# Mutational analysis of a minibinder against a DNA-damage-inducible protein D family protein

The target is a DNA-damage-inducible protein D family protein from Bacillota.

Target sequence: MKTEEDLVCGDIKQWNQLLVETAHDAGVITNEEFAIFQNAGYMGLYGGLDVEDIHDRKGLTARQRILDYMGSIELIVNLFRISQTEEKLRKDKVESAEAATKVHYSVGKEVRSAIEKIGGTMPEDLPVPEKSIQQIEKEQMKRLKDKAKKGKLMLDE

Starting binder sequence: DIEEAKRALRELMEFAKETGDDELYRFASELYDRVEKGNVSIDSELMKAMIYFASILDESEDEDDKEKLAPIISIIIRFILKNQ

Co-folded model of the target and the binder:
Amino acid sequence: MKTEEDLVCGDIKQWNQLLVETAHDAGVITNEEFAIFQNAGYMGLYGGLDVEDIHDRKGLTARQRILDYMGSIELIVNLFRISQTEEKLRKDKVESAEAATKVHYSVGKEVRSAIEKIGGTMPEDLPVPEKSIQQIEKEQMKRLKDKAKKGKLMLDE
Amino acid sequence: DIEEAKRALRELMEFAKETGDDELYRFASELYDRVEKGNVSIDSELMKAMIYFASILDESEDEDDKEKLAPIISIIIRFILKNQ
């Protein structure tokens, strides 16, 4: 049985890595091109907000990443943005950074339209989790290690 | 695989019956029919269903329900994404 964390964290990172690889094959090569490409997808989905705007809106520090601070609804709509963009780039054999960027923006807008049609909350207005999934996992691991260490000390005493 | 996804959808339909959530039941049963027919290409109706399933997880106040539903919904999402 998979946990809620598996639903949320593992799938989006796998898909985002695949999207990056497919975008590279489609001609998105430089760091600047990747930034433009990624911002376009977010701008399509988030009603014109780019990565920096979303980051600021979520109130995140410089070390925190927006993909790590999404609830279930926000994760699933981003999963659709990522997976549908990857599929279109690959199947349409997109071969330029400009074309890939336009595809990403268009897919983002299509997903946003689906949210509007069901009367859902737009992704920029969804609640922001207080802790990242990685932070929760790290704190859980630390608590388990602290309990084991405390138990070991009691046994030795 | 397709049998695991079908079982997950039946469990989601049973949950919908138990809680009286007619919209959840409708989305789950419609997706079950699509899975049976192999019609799992992502379109606006499938996106609506998956967004609704995600909303059930976020809106649930009962931790036991979340623990039950999260793996069920995860199986369905992964099946849909894998079969694109």

All structures and effects on binding described here come from computation rather than experiment.

## Step 1

The combination p.Met50Leu, p.Asp58Glu, p.Arg78Phe and p.Gln84Asn is predicted to be strongly deleterious, and the starting design stays. Originally, binder Met50 rests against target Phe80, Asp58 hydrogen-bonds to target Ser72 and Ile73, and Arg78 forms a salt bridge with target Asp11. The mutant cannot be placed reliably, and no single mutation can be blamed.

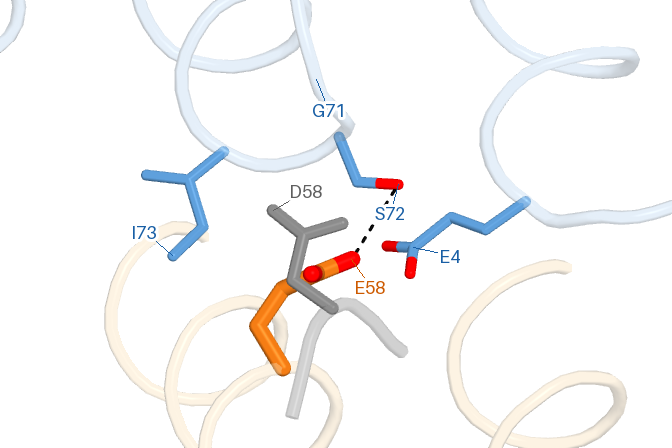
The p.Asp58Glu site with target Gly71, Ser72 and Ile73, showing the old side chain in gray, the new in orange and target residues in blue. The close-ups each come from a single predicted structure, whose polar contacts are dashed; the text follows the consensus of the predictions, so the two can differ.

## Step 2

Alone, p.Asp58Tyr is expected to reduce affinity and is discarded. In binder helix 3, Asp58 hydrogen-bonds to target Ser72 and the backbone of Ser72 and Ile73. Tyrosine keeps only nonpolar contact with Ile73, suggesting that a compact carboxylate suits these exposed backbone groups better than a ring.

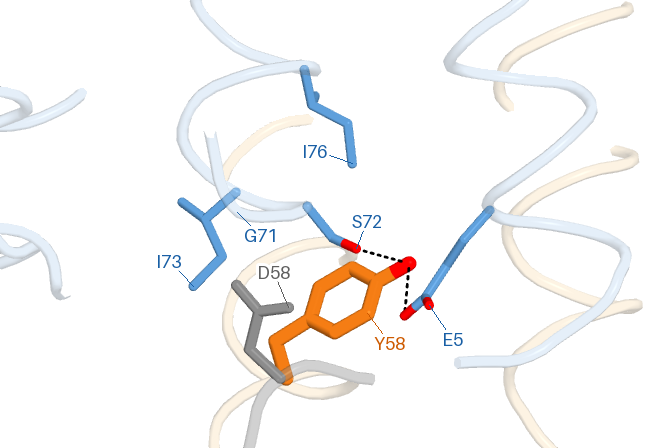
The p.Asp58Tyr site beside target Ser72, Ile73 and Ile76.

## Step 3

Together, p.Lys48Phe, p.Ile51Val, p.Lys66His and p.Leu81Phe are predicted to be deleterious, and none is kept. Binder position 48 loses target Lys117, the shorter Val51 loses Ile118 and only grazes Val77, and Phe81 trades Trp15 for Ser83. These losses may outweigh a new hydrogen bond from binder His66 to target Glu4.

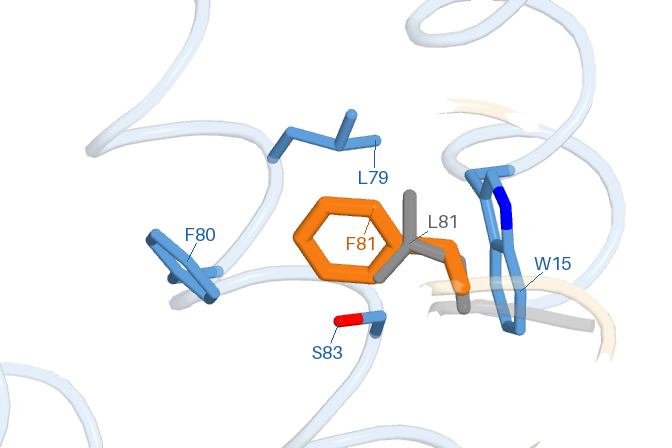
The p.Leu81Phe site among target Trp15, Leu79, Phe80 and Ser83.

## Step 4

A large reduction in affinity is expected from p.Ala54Leu, which is rejected. Binder Ala54, in helix 3, nestles against target Ser72, Ile73 and Ile76. Leucine yields no dependable model of the complex, probably because this space accommodates little more than a methyl group.

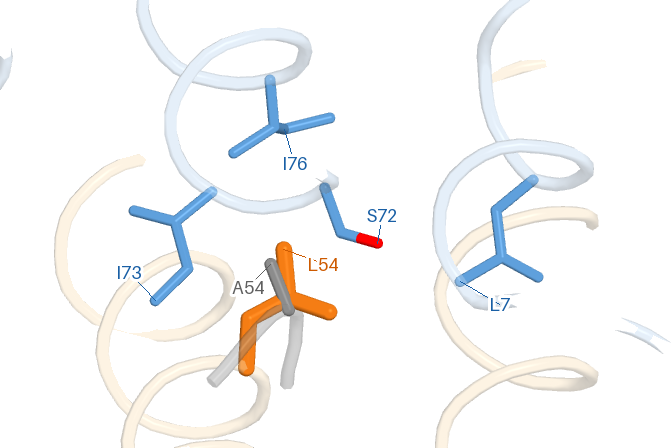
The p.Ala54Leu site facing target Ser72, Ile73 and Ile76.

## Step 5

Pairing p.Met50Trp with p.Asp58Tyr is predicted to be strongly deleterious, so the starting design remains the best design so far. The binding mode becomes uncertain. Because tyrosine alone costs less, the further damage plausibly comes from bulky tryptophan replacing the binder's flexible methionine against target Phe80.

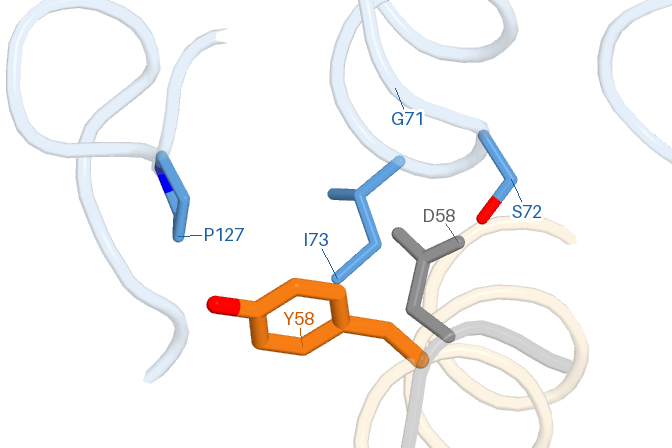
The p.Asp58Tyr site near target Gly71, Ser72 and Ile73.

## Step 6

The mutation p.Leu57Ser is expected to enhance affinity, giving a new best design so far. Binder Leu57, in helix 3, only brushes target Leu7 and Ser72, and serine makes no lasting contact. Binder Ile77 gains target Phe80, but Ala54 loses Ile76 and Asp58 loses some hydrogen bonding. The contacts do not readily explain the gain.

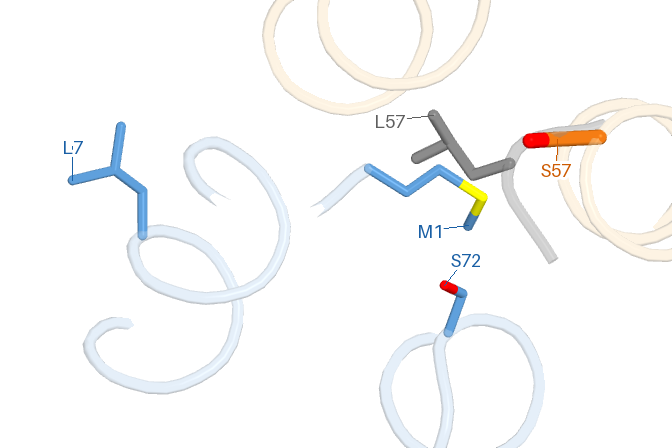
The p.Leu57Ser site near target Met1, Leu7 and Ser72.

## Step 7

For p.Met47Trp the prediction is strongly deleterious, and methionine is retained. Binder Met47, in helix 3, lies against target Phe80 and Val111. No credible complex emerges with tryptophan, whose rigid double ring may be too large for this hydrophobic site.

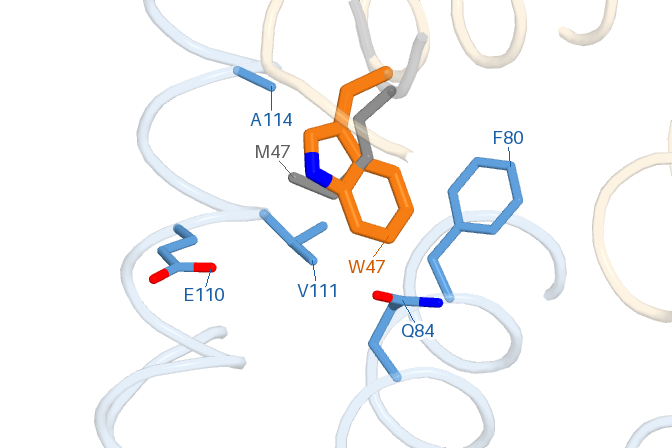
The p.Met47Trp site with target Phe80, Val111 and Ala114.

## Step 8

Introducing p.Ile42Gln is expected to reduce affinity sharply, and it is dropped. At this binder loop position, glutamine preserves isoleucine's contacts with target Phe80 and Gln84 and adds a hydrogen bond to the latter. Contacts shift elsewhere: binder Leu46 and Ile77 lose target Phe80, and Leu81 loses Trp15, although others form with Ile76 and Ser72. A polar amide may unsettle the hydrophobic cluster around Phe80.

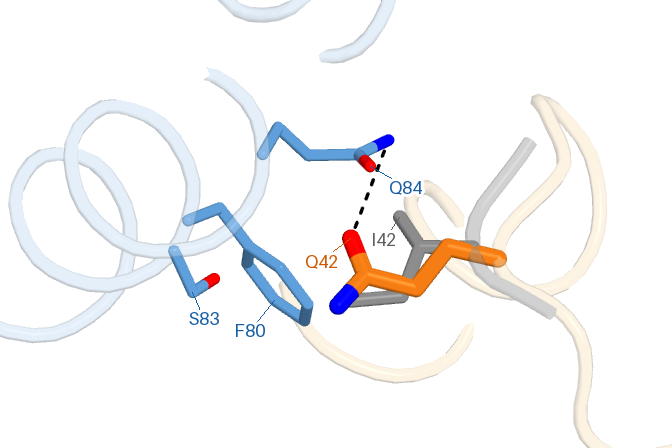
The p.Ile42Gln site beside target Phe80, Ser83 and Gln84.

## Step 9

The pair p.Pro71Asn and p.Ile77Phe is predicted to be beneficial, and both are carried forward. In binder helix 4, Asn71 gives up proline's contact with target Glu4. Phe77 extends isoleucine's contact with target Phe80 to Ile76 and Leu79. Fuller coverage of this nonpolar surface is a likely explanation, although neither mutation is tested alone.

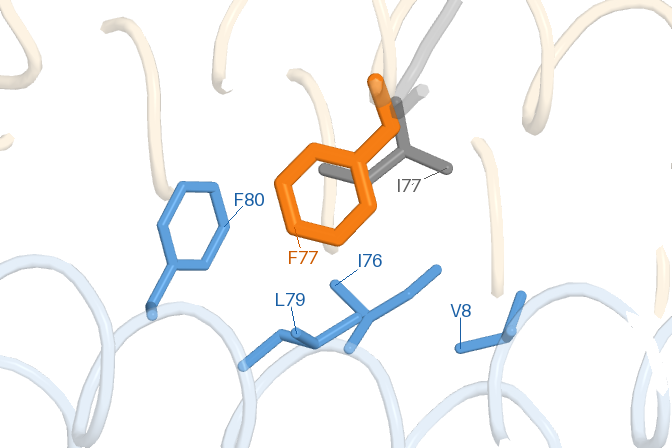
The p.Ile77Phe site against target Ile76, Leu79 and Phe80.

## Step 10

Affinity is expected to fall with p.Leu81Val, which is not adopted. Valine, in binder helix 4, still meets target Trp15 and adds Ser83. Elsewhere, binder Lys48 loses target Lys117 while contacts with Ser72 and Ile73 grow. These changes give no clear explanation, though valine's shorter reach and lower helix propensity could matter.

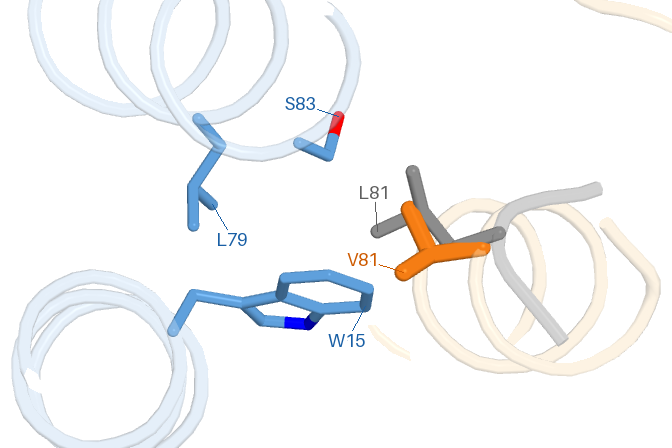
The p.Leu81Val site with target Trp15, Leu79 and Ser83.

## Step 11

Combining p.Met47Phe, p.Ile51Tyr, p.Glu63Pro and p.Glu67Lys is predicted to be beneficial, and the mutant becomes the best design so far. The binder settles into a shifted position. Its Phe47 keeps methionine's contacts with target Phe80, Val111 and Ala114 and adds Val77, Ile115 and Ile118. Tyr51 keeps target Val77 and Ile115, adds Ile73, Ile118 and Gly120, and hydrogen-bonds to the Thr121 backbone.

Binder Pro63 and Lys67 make little or no contact. The rings therefore probably drive the gain by filling the hydrophobic surface, but their contributions are not isolated.

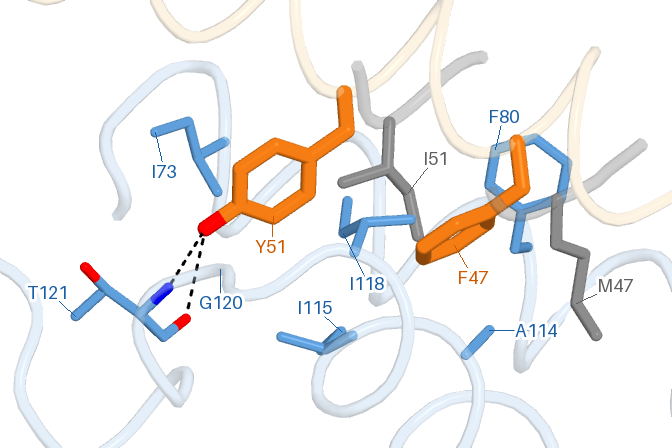
The p.Met47Phe and p.Ile51Tyr sites with target Ile73, Phe80, Ile115, Ile118 and Thr121.

## Step 12

The set p.Phe47Tyr, p.Tyr51Ile, p.Ser74Thr and p.Arg78Glu is expected to reduce affinity greatly and is discarded. No trustworthy complex is obtained, so any of several causes may apply. Binder Tyr47 would bring a hydroxyl into nonpolar surroundings, and Ile51 cannot hydrogen-bond to target Thr121 as tyrosine does. Thr74 might disturb serine's hydrogen bonds to target Asp6 and Asp11, while Glu78 would replace salt bridges to those aspartates with repulsion.

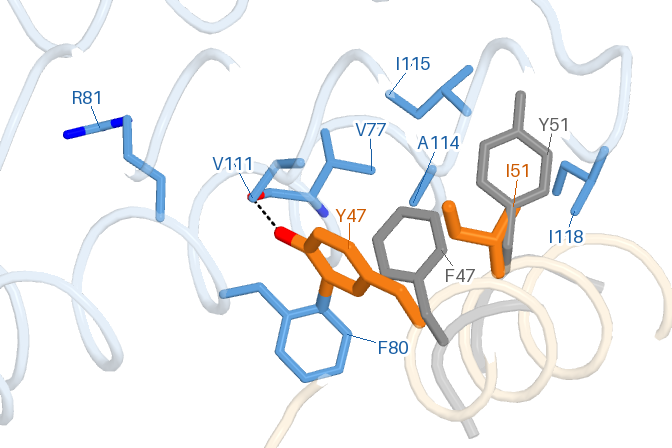
The p.Phe47Tyr and p.Tyr51Ile sites near target Val77, Phe80, Val111, Ile115 and Ile118.

## Step 13

A strongly deleterious effect is predicted for p.Met50Leu with p.Ala54Asn, and both are rejected. Beforehand, binder Met50 contacts target Ile76 and Phe80, and Ala54 fits against Ser72, Ile73 and Ile76. Afterwards, the binder's placement is unresolved. Asparagine may crowd position 54, as leucine appears to, but the branched Leu50 could also contribute.

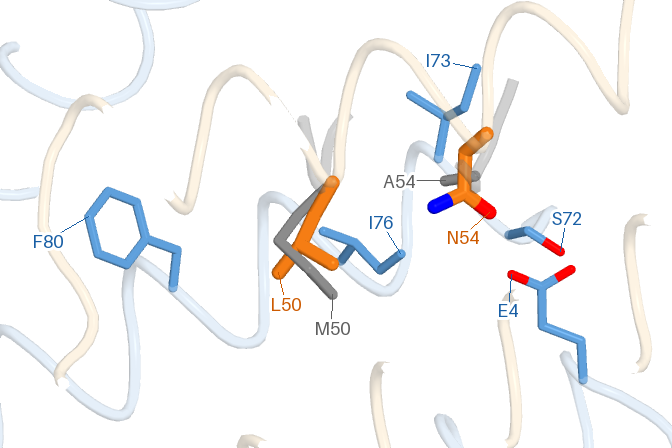
The p.Ala54Asn and p.Met50Leu sites with target Ser72, Ile73, Ile76 and Phe80.

## Step 14

Jointly, p.Ile42Asn and p.Lys67Leu are expected to reduce affinity, leaving the best design so far unchanged. Binder Asn42 only skims target Phe80, which isoleucine contacts firmly. Leu67 reaches target Thr3, and binder Pro63 and Asp64 gain a contact with target Arg143 and a salt bridge with Lys147, respectively. As with glutamine, polarity at position 42 may cost more than new contacts repay.

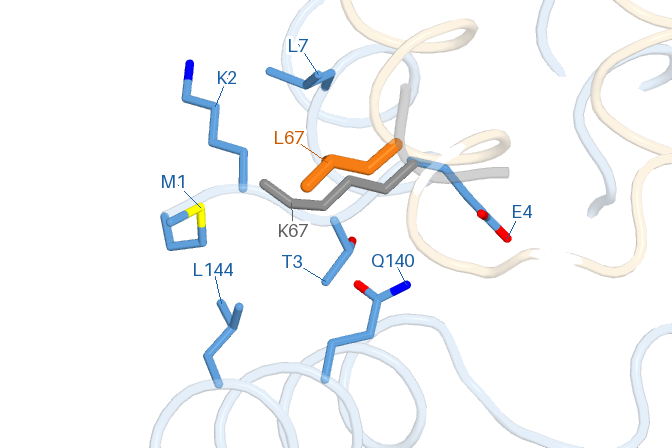
The p.Lys67Leu site near target Lys2, Thr3 and Glu4.

## Step 15

The mutation p.Ala54Val is predicted to be strongly deleterious, and alanine stays. Valine still meets target Ser72, Ile73 and Ile76, but the binder is displaced. Its Tyr51 loses target Ile115, Ser55 loses Ile73, and Ser57 switches its hydrogen bond from Ser72 to Glu4. Binder Asp58 also approaches the like-charged Glu4. Even modest added bulk seems to push helix 3 out of place.

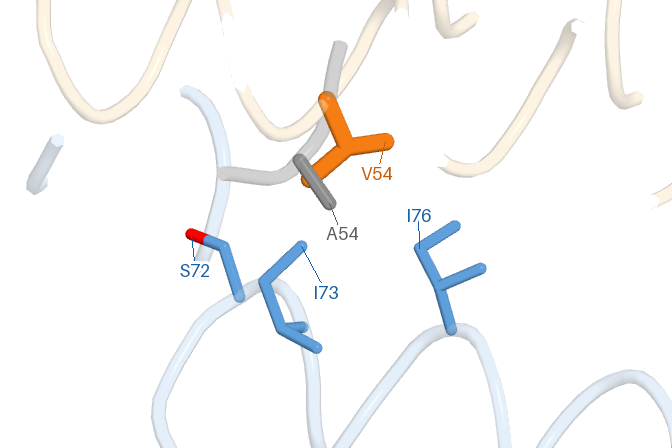
The p.Ala54Val site against target Ser72, Ile73 and Ile76.

## The final design and what the target favors

The best design overall comes from step 11 and carries p.Met47Phe, p.Ile51Tyr, p.Leu57Ser, p.Glu63Pro, p.Glu67Lys, p.Pro71Asn and p.Ile77Phe. Its interface is modelled with confidence, and its predicted binding is far better than that of the starting design.

Final binder sequence: DIEEAKRALRELMEFAKETGDDELYRFASELYDRVEKGNVSIDSELFKAMYYFASISDESEDPDDKKKLANIISIIFRFILKNQ

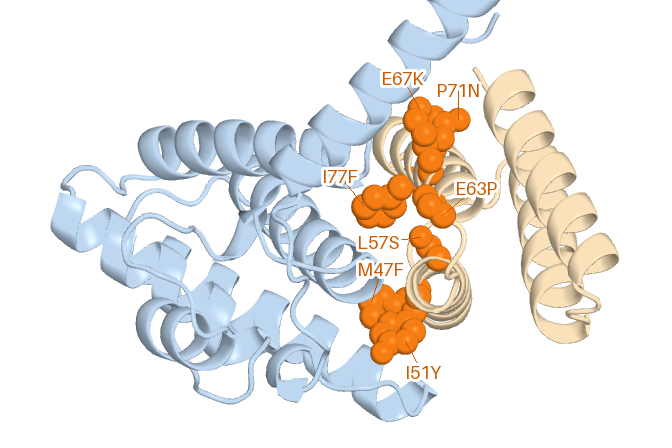
The final complex, with the target in pale blue, the binder in pale orange and side chains that differ from the start as orange spheres.

The predictions favor broad hydrophobic coverage of target Ile76, Val77, Leu79, Phe80, Ile115 and Ile118. Binder Phe47, Tyr51 and Phe77 supply much of it, with tyrosine also bonding to the target backbone, although each arrives alongside other mutations. Binder Ile42 and Met50 flank target Phe80, and Leu81 covers Trp15.

Near target Ser72 and Ile73, the preference is for small side chains: alanine at binder position 54, serine at 57 and a hydrogen-bonding aspartate at 58. Binder Ser74 and Arg78 complement target Asp6 and Asp11, though neither is varied alone.

The predictions argue against enlarging binder Ala54, placing a polar amide at 42, or using tryptophan at 47, tyrosine at 58 or valine at 81. More tentatively, they also disfavor replacing Met50 or removing the positive charge at 78.